Researcher: The target is the META domain-containing protein from Wielerella bovis: MKFLPLLCAALLCACTTSIPNQQNTIVNQQNAPSLPLAGKWQLAAFTGFSTQQIQQAQAYMDLSKMPDAHANMGCNQLIFQAKIIDATQIQFDNIASTLMACDEEMKLEQTFSQASHQGAWTYSLQNNRLILRHEMGVEMQFTP

The starting binder is an 84-residue minibinder: QRPRVGDEEEPIRPSGRRVRAYFYFADPSLTEGDVTDDTELLAIVEIINPDGTVERRTPILMLGPAAADSILNYFADLDDDDDD

Folding the sequences together gives this model.
């Protein structure tokens, strides 16, 4: 079966990676005792949406098993990969979704998915909140 | 009906269940040579219980094949979470 896994292999060739070569020692120190983004995060704020919309959505993003991630923002189940790119950037790739049709509740997932396809997210942890800012101005804030 | 692109299966879980996915073109006019990172695929996920019964889950729409492993892991971990 040639399910084009060959394309996936090409994606990985550039990064032969954390060879146990010692020049990666400092980078590997990022395994500090707390995984900074790991966890199940509850949505608390989202640009363009009211507090009532966010509360009603019961939205979450689960980053406990990165790079595997999933979220539900009120309608479809989203299944994707979350990758920390550097000290400030996170990337959400290969967003797969169930196929439910919802009215207002699809708008959160649509905004998240469109932003993730159209530009970069930066992340920060402040006061026990995960803050995601998109280069086009969208911001999401999560609590534990 | 729809042309099948492939299938994948996760290893058996401690609960004895298995997760298997079949992948199809979302566009039925496409054929084997047309898969790219932009091709819409449908994943049909089956949960195989220890007694051999099969539960079919809601289809998952994905773009290209790269999400396949994440889909399998999600459904495999979902049962473990329910047991906890």
């Amino acid at each position: 079966m040639k399910f084009l896994p060959l394309l996936c292999a090409a994606l990985l060739c550039a990064c032969t990676t954390s060879i146990p070569n010692q020049q990666n020692t400092i980078v590997n120190q990022q395994n500090a005792p707390s995984l900074p983004l790991a966890g199940k995060w509850q949505l608390a704020a989202f640009t363009g949406f009211s507090t009532q919309q966010i509360q009603q959505a019961q939205a979450y993003m689960d980053l406990s098993k990165m790079p595997d991630a999933h979220a539900n923002m009120g309608c479809n189940q989203l299944i994707f990969q979350a990758k920390i790119i550097d000290a400030t950037q996170i990337q959400f790739d290969n967003i797969a979704s169930t196929l439910m049709a919802c009215d207002e509740e699809m708008k959160l997932e649509q905004t998240f998915s469109q932003a993730s396809h159209q530009g970069a997210w930066t992340y920060s942890l402040q006061n026990n909140r995960l803050i995601l800012r998109h280069e086009m101005g969208v911001e999401m804030q999560f609590t534990p | 009906q729809r042309p099948r692109v492939g299938d994948e299966e996760e290893p058996i879980r401690p609960s004895g269940r298995r997760v298997r996915a079949y992948f199809y073109f979302a566009d039925p006019s496409l054929t084997e040579g047309d898969v790219t990172d932009d091709t819409e695929l449908l994943a049909i996920v089956e949960i195989i219980n220890p007694d051999g019964t099969v539960e079919r889950r809601t289809p998952i729409l994905m773009l290209g094949p790269a999400a396949a492993d994440s889909i399998l892991n999600y459904f495999a971990d979902l049962d473990d979470d329910d047991d906890d």

Where do they meet?

Modeller: The binder's fourth strand runs along target loop residues Ala96 to Leu99. Its helix faces target Asn94, Lys65, Gln77 and the strands carrying Asp68, His70 and Ile79. Every structure and outcome here is computed, with no experiment behind it.

Researcher: What about threonine in place of binder Ile60 and histidine in place of Asp77? Ile60 rests on target Ala96 to Thr98, and Asp77 forms a salt bridge with target Lys65.

Modeller: Predicted binding is weaker. The binder shifts, both new residues only graze the target, and binder Thr58 leaves target Thr98. Lost packing and charge pairing may both matter.

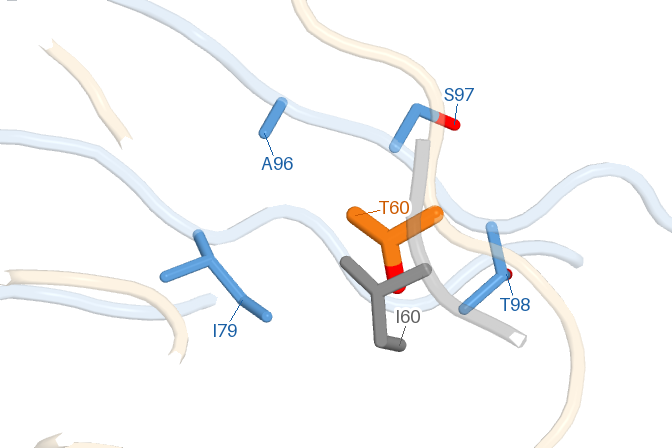
Threonine in place of Ile60 near target Ala96 to Thr98, with the old side chain gray, the new orange and target residues blue. These views use one predicted model apiece and draw its polar contacts as dashes; only those that persist from model to model count as bonds in the text.

Researcher: And aspartate in place of Ser70, which hydrogen-bonds to target Asp68, with lysine in place of Asp77, the partner of target Lys65?

Modeller: That scores below the parent sequence, still the starting design. Asp70 bonds to target Gln81 and Lys77 pairs with target Asp68, but binder Asn73 loses its bond to Asp68. Asp70 also sits close to that acid, so repulsion may contribute.

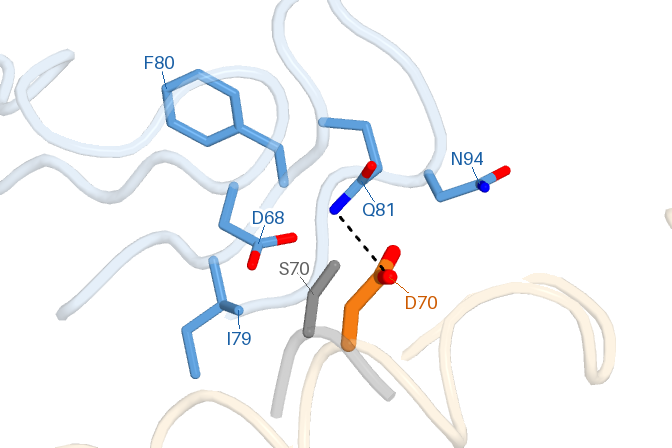
Aspartate in place of Ser70 near target Asp68 and Gln81.

Researcher: Aspartate in place of Pro59 and serine in place of Leu63? Pro59 brushes target Ser97 to Leu99, and Leu63 has no lasting contact.

Modeller: Predicted binding is stronger, and this variant becomes the parent sequence. The binder moves and its Thr58 leaves target Thr98, but neither new residue gains contacts. Removing proline might suit the strand, though the contacts offer no explanation.

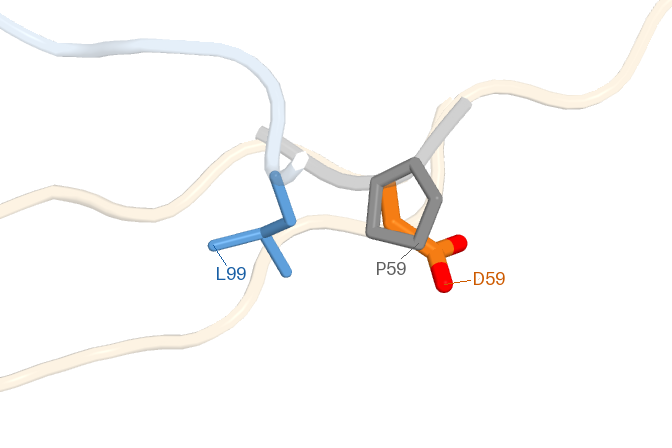
Aspartate in place of Pro59 near target Leu99, with the old binder overlaid on the new pose.

Researcher: Phenylalanine in place of Arg18 and asparagine in place of Asp51, neither in steady contact with the target?

Modeller: It scores level with the parent sequence, which stays. Neither gains a partner, although binder Ser63 bonds to the backbone of target Ile95.

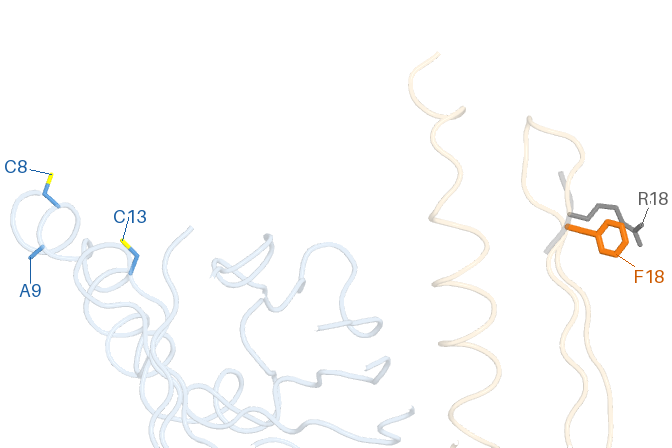
Phenylalanine in place of Arg18, with target Cys8, Ala9 and Cys13.

Researcher: Gly6 and Pro50 also lack steady contacts. What about phenylalanine and isoleucine in their respective places?

Modeller: Predicted binding is essentially unchanged, so neither is kept. The pose shifts, but both remain uninvolved.

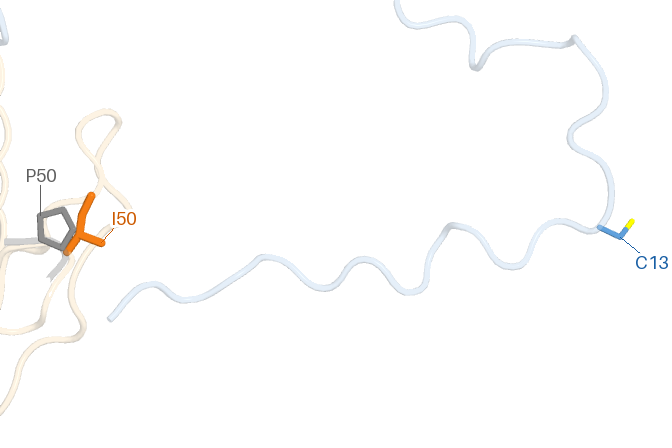
Isoleucine in place of Pro50, with target Cys13.

Researcher: Asparagine in place of Gly64, which has no steady partner, and valine in place of Ile71, which lies against target Ile79 and Ala96?

Modeller: This scores above the parent sequence and replaces it. Asn64 hydrogen-bonds to target Asn94, Val71 touches more lightly, and binder Ser63 bonds to target Ile95, backbone to backbone. The shifted pose plausibly anchors the binder's loop better, though the two changes cannot be separated.

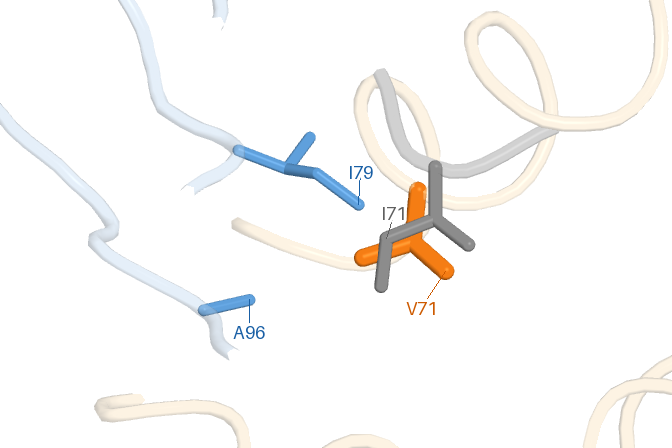
Valine in place of Ile71 beside target Ile79 and Ala96.

Researcher: Valine in place of Ile60, which covers target Ala96 to Thr98, and alanine in place of the noncontacting Asp81?

Modeller: Stronger predicted binding carries both forward. Val60 rests only on Ala96 and Ala81 has no partner, so the contacts leave the gain unexplained.

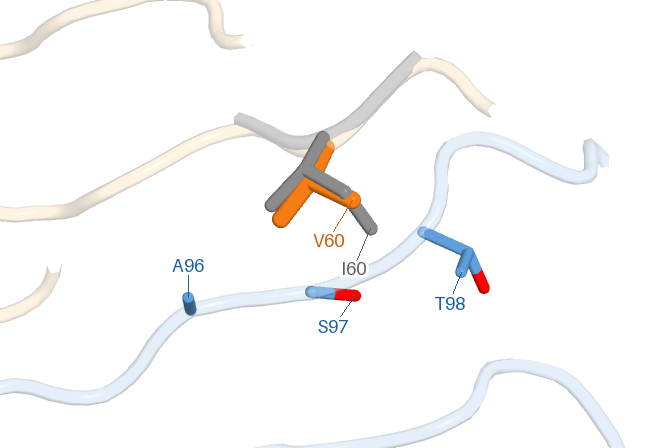
Valine in place of Ile60 beside target Ala96 to Thr98, with the old binder overlaid on the new pose.

Researcher: Glycine in place of the noncontacting Pro14, and phenylalanine in place of Tyr74, which lies across target His70, Gln77 and Ile79?

Modeller: The variant scores below the parent sequence. The pose shifts, yet Phe74 keeps all those neighbours. Glycine might loosen its loop, or the missing hydroxyl might matter.

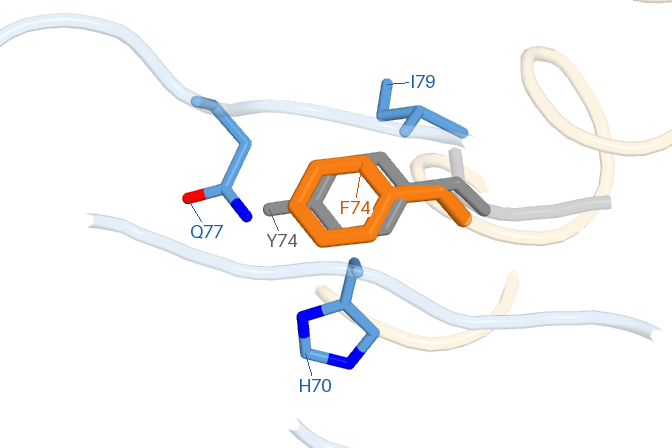
Phenylalanine in place of Tyr74 against target His70, Gln77 and Ile79.

Researcher: Suppose that Tyr74 change comes instead with glutamate in place of Asp7, which has no steady contact?

Modeller: Then predicted binding holds about even, and the parent sequence stays. Phe74 covers the same patch, suggesting the ring does most of the packing.

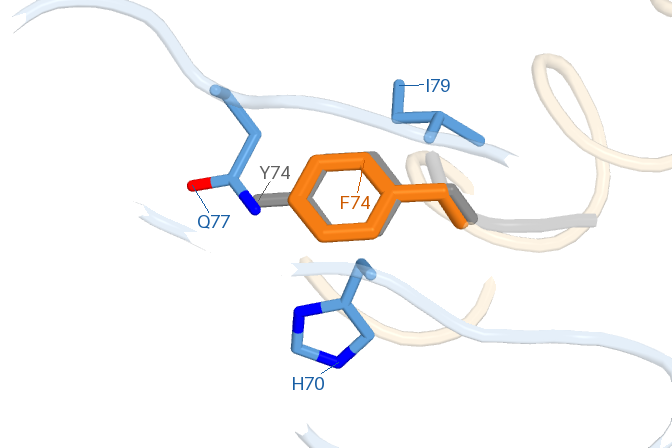
Phenylalanine in place of Tyr74 beside target His70, Gln77 and Ile79.

Researcher: Phenylalanine in place of Asp59, which skims target Ser97 to Leu99, and tryptophan in place of Met62, which contacts target Ala96?

Modeller: Predicted binding is far weaker, and no reliable pose emerges. Large rings may disrupt the strand's fit, but either could be responsible.

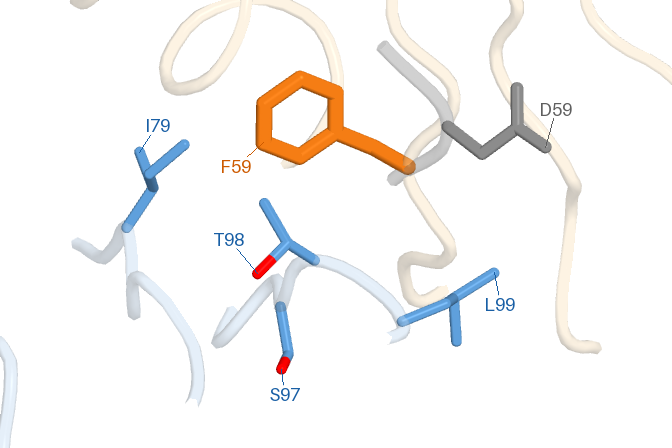
Phenylalanine in place of Asp59 near target Ser97 to Leu99, with the variant overlaid on the earlier pose.

Researcher: What if phenylalanine in place of Tyr74, over the same target patch, accompanies glutamine in place of the noncontacting Asp84?

Modeller: It scores below the parent sequence, with no contact change to explain why. None of the Phe74 variants so far improves on tyrosine.

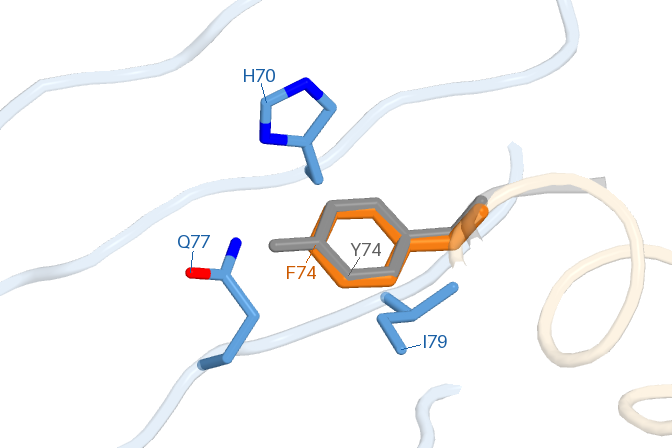
Phenylalanine in place of Tyr74 facing target His70, Gln77 and Ile79.

Researcher: Methionine in place of Leu42, which grazes target Leu99, and threonine in place of Ala67, which sits against target Asn94?

Modeller: This scores far below the parent sequence. Met42 packs against Leu99, Thr67 bonds to Asn94's backbone and reaches target Ala96, and binder Tyr74 bonds to target Gln77. However, the binder moves and its Ser63 loses the backbone pairing with target Ile95. Threonine may be too bulky here.

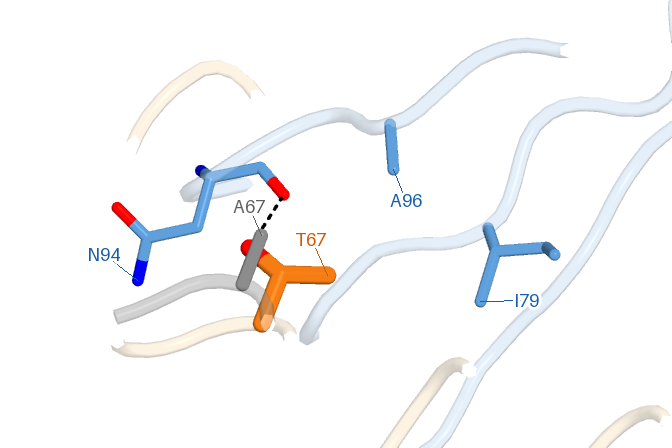
Threonine in place of Ala67 near target Asn94 and Ala96.

Researcher: Phenylalanine in place of that lightly touching Leu42, and valine in place of Ser70, now bonded to target Asp68 and Gln81?

Modeller: Predicted binding is comparable, and neither is adopted. Phe42 meets target Leu99, Val70 meets target Asp68 and Ile79 to Gln81, and binder Phe75 reaches Ile79. That packing may offset the lost hydrogen bonds, including binder Asn64's to target Asn94.

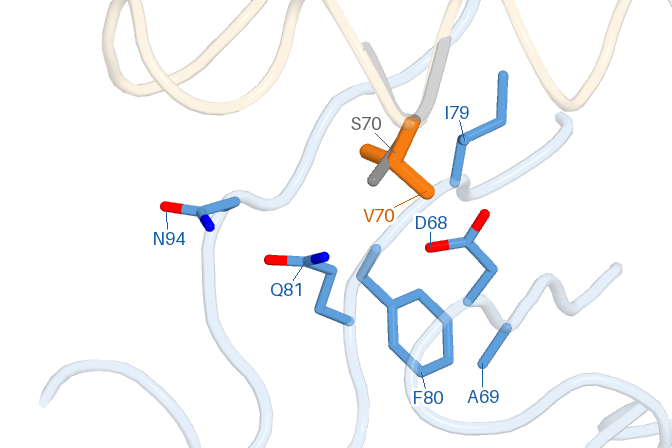
Valine in place of Ser70 near target Asp68 and Ile79 to Gln81, with the old binder overlaid on the new pose.

Researcher: Arginine in place of Ala66, which brushes target Asn94, and isoleucine in place of Asn73, which bonds to target Asp68?

Modeller: Far weaker binding is predicted, without a dependable pose. Isoleucine's side chain cannot hydrogen-bond to the acid, and arginine adds bulk and charge; either might hurt.

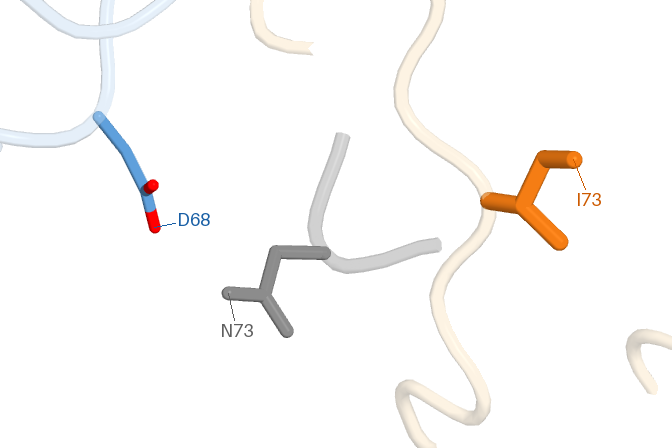
Isoleucine in place of Asn73 near target Asp68, with the variant overlaid on the earlier pose.

Researcher: Glutamate in place of that Ala66, and phenylalanine in place of Leu61, which pairs backbones with target Ser97 and contacts target Leu99?

Modeller: The parent sequence scores above this variant. Both positions keep their contacts, but binder Val60 leaves target Ala96, perhaps because the ring disturbs the strand.

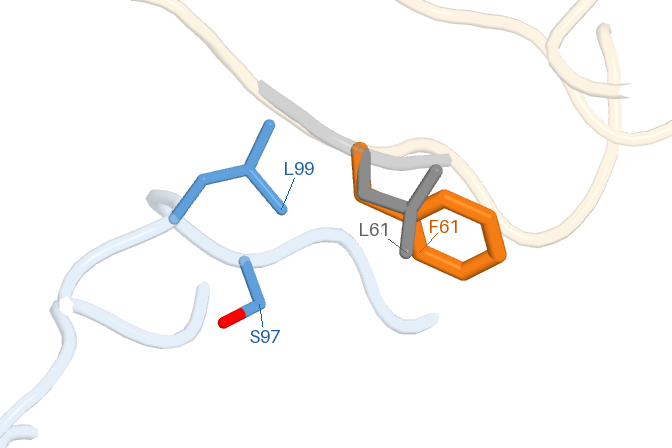
Phenylalanine in place of Leu61 beside target Ser97 and Leu99.

Researcher: Glutamate in place of Ala66 with phenylalanine in place of Ala67, both beside target Asn94?

Modeller: Predicted binding is much weaker. Glu66 loses contact, while Phe67 spreads over target Ile79 to Gln81, Asn94 and Ala96. Binder Tyr74 bonds to target Gln77, but binder Ser63 loses a bond to target Ile95, and Ser70 and Asn73 lose theirs to target Asp68. The ring probably wedges the helix out of position.

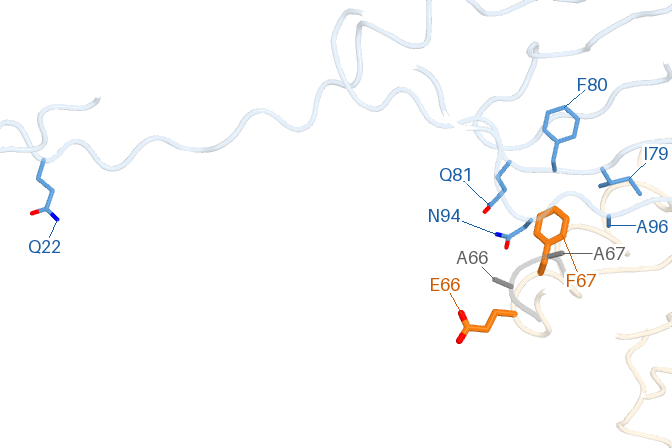
Phenylalanine in place of Ala67 and glutamate in place of Ala66 near target Ile79 to Gln81, Asn94 and Ala96.

Researcher: Which design is best overall?

Modeller: The one carrying Asp59, Val60, Ser63, Asn64, Val71 and Ala81 scores far above the start, with a confidently predicted interface: QRPRVGDEEEPIRPSGRRVRAYFYFADPSLTEGDVTDDTELLAIVEIINPDGTVERRTDVLMSNPAAADSVLNYFADLDDADDD

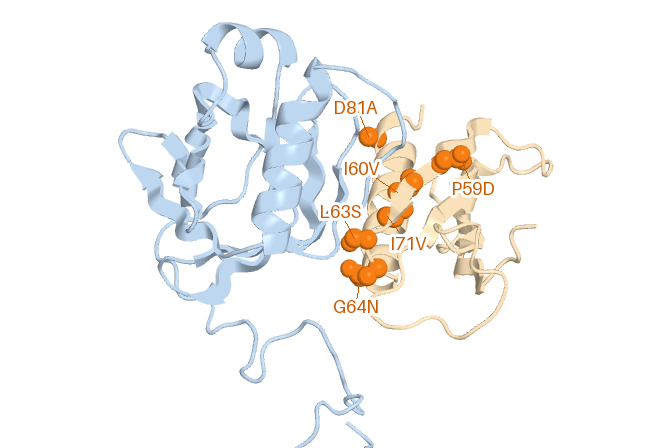
The final complex, with the target pale blue, the binder pale orange and changed side chains as orange spheres.

Researcher: What does this target want from a binder?

Modeller: The predictions favor backbone pairing from binder positions 61 and 63 to target Ser97 and Ile95, nonpolar, nonaromatic side chains at 60 to 62, and asparagine at 64 for target Asn94. On the helix, they favor alanine at 67, valine at 71 against target Ile79, and tyrosine at 74 over target His70, Gln77 and Ile79. Serine at 70 and asparagine at 73 suit target Asp68, though a variant with valine at 70 holds level, and aspartate at 77 complements target Lys65.

Because the changes come in pairs, individual credit is uncertain. Still, the predictions argue against bulk at 66 and 67, large rings on the contacting strand, an acid facing target Asp68, and extra contacts that cost the backbone pairing.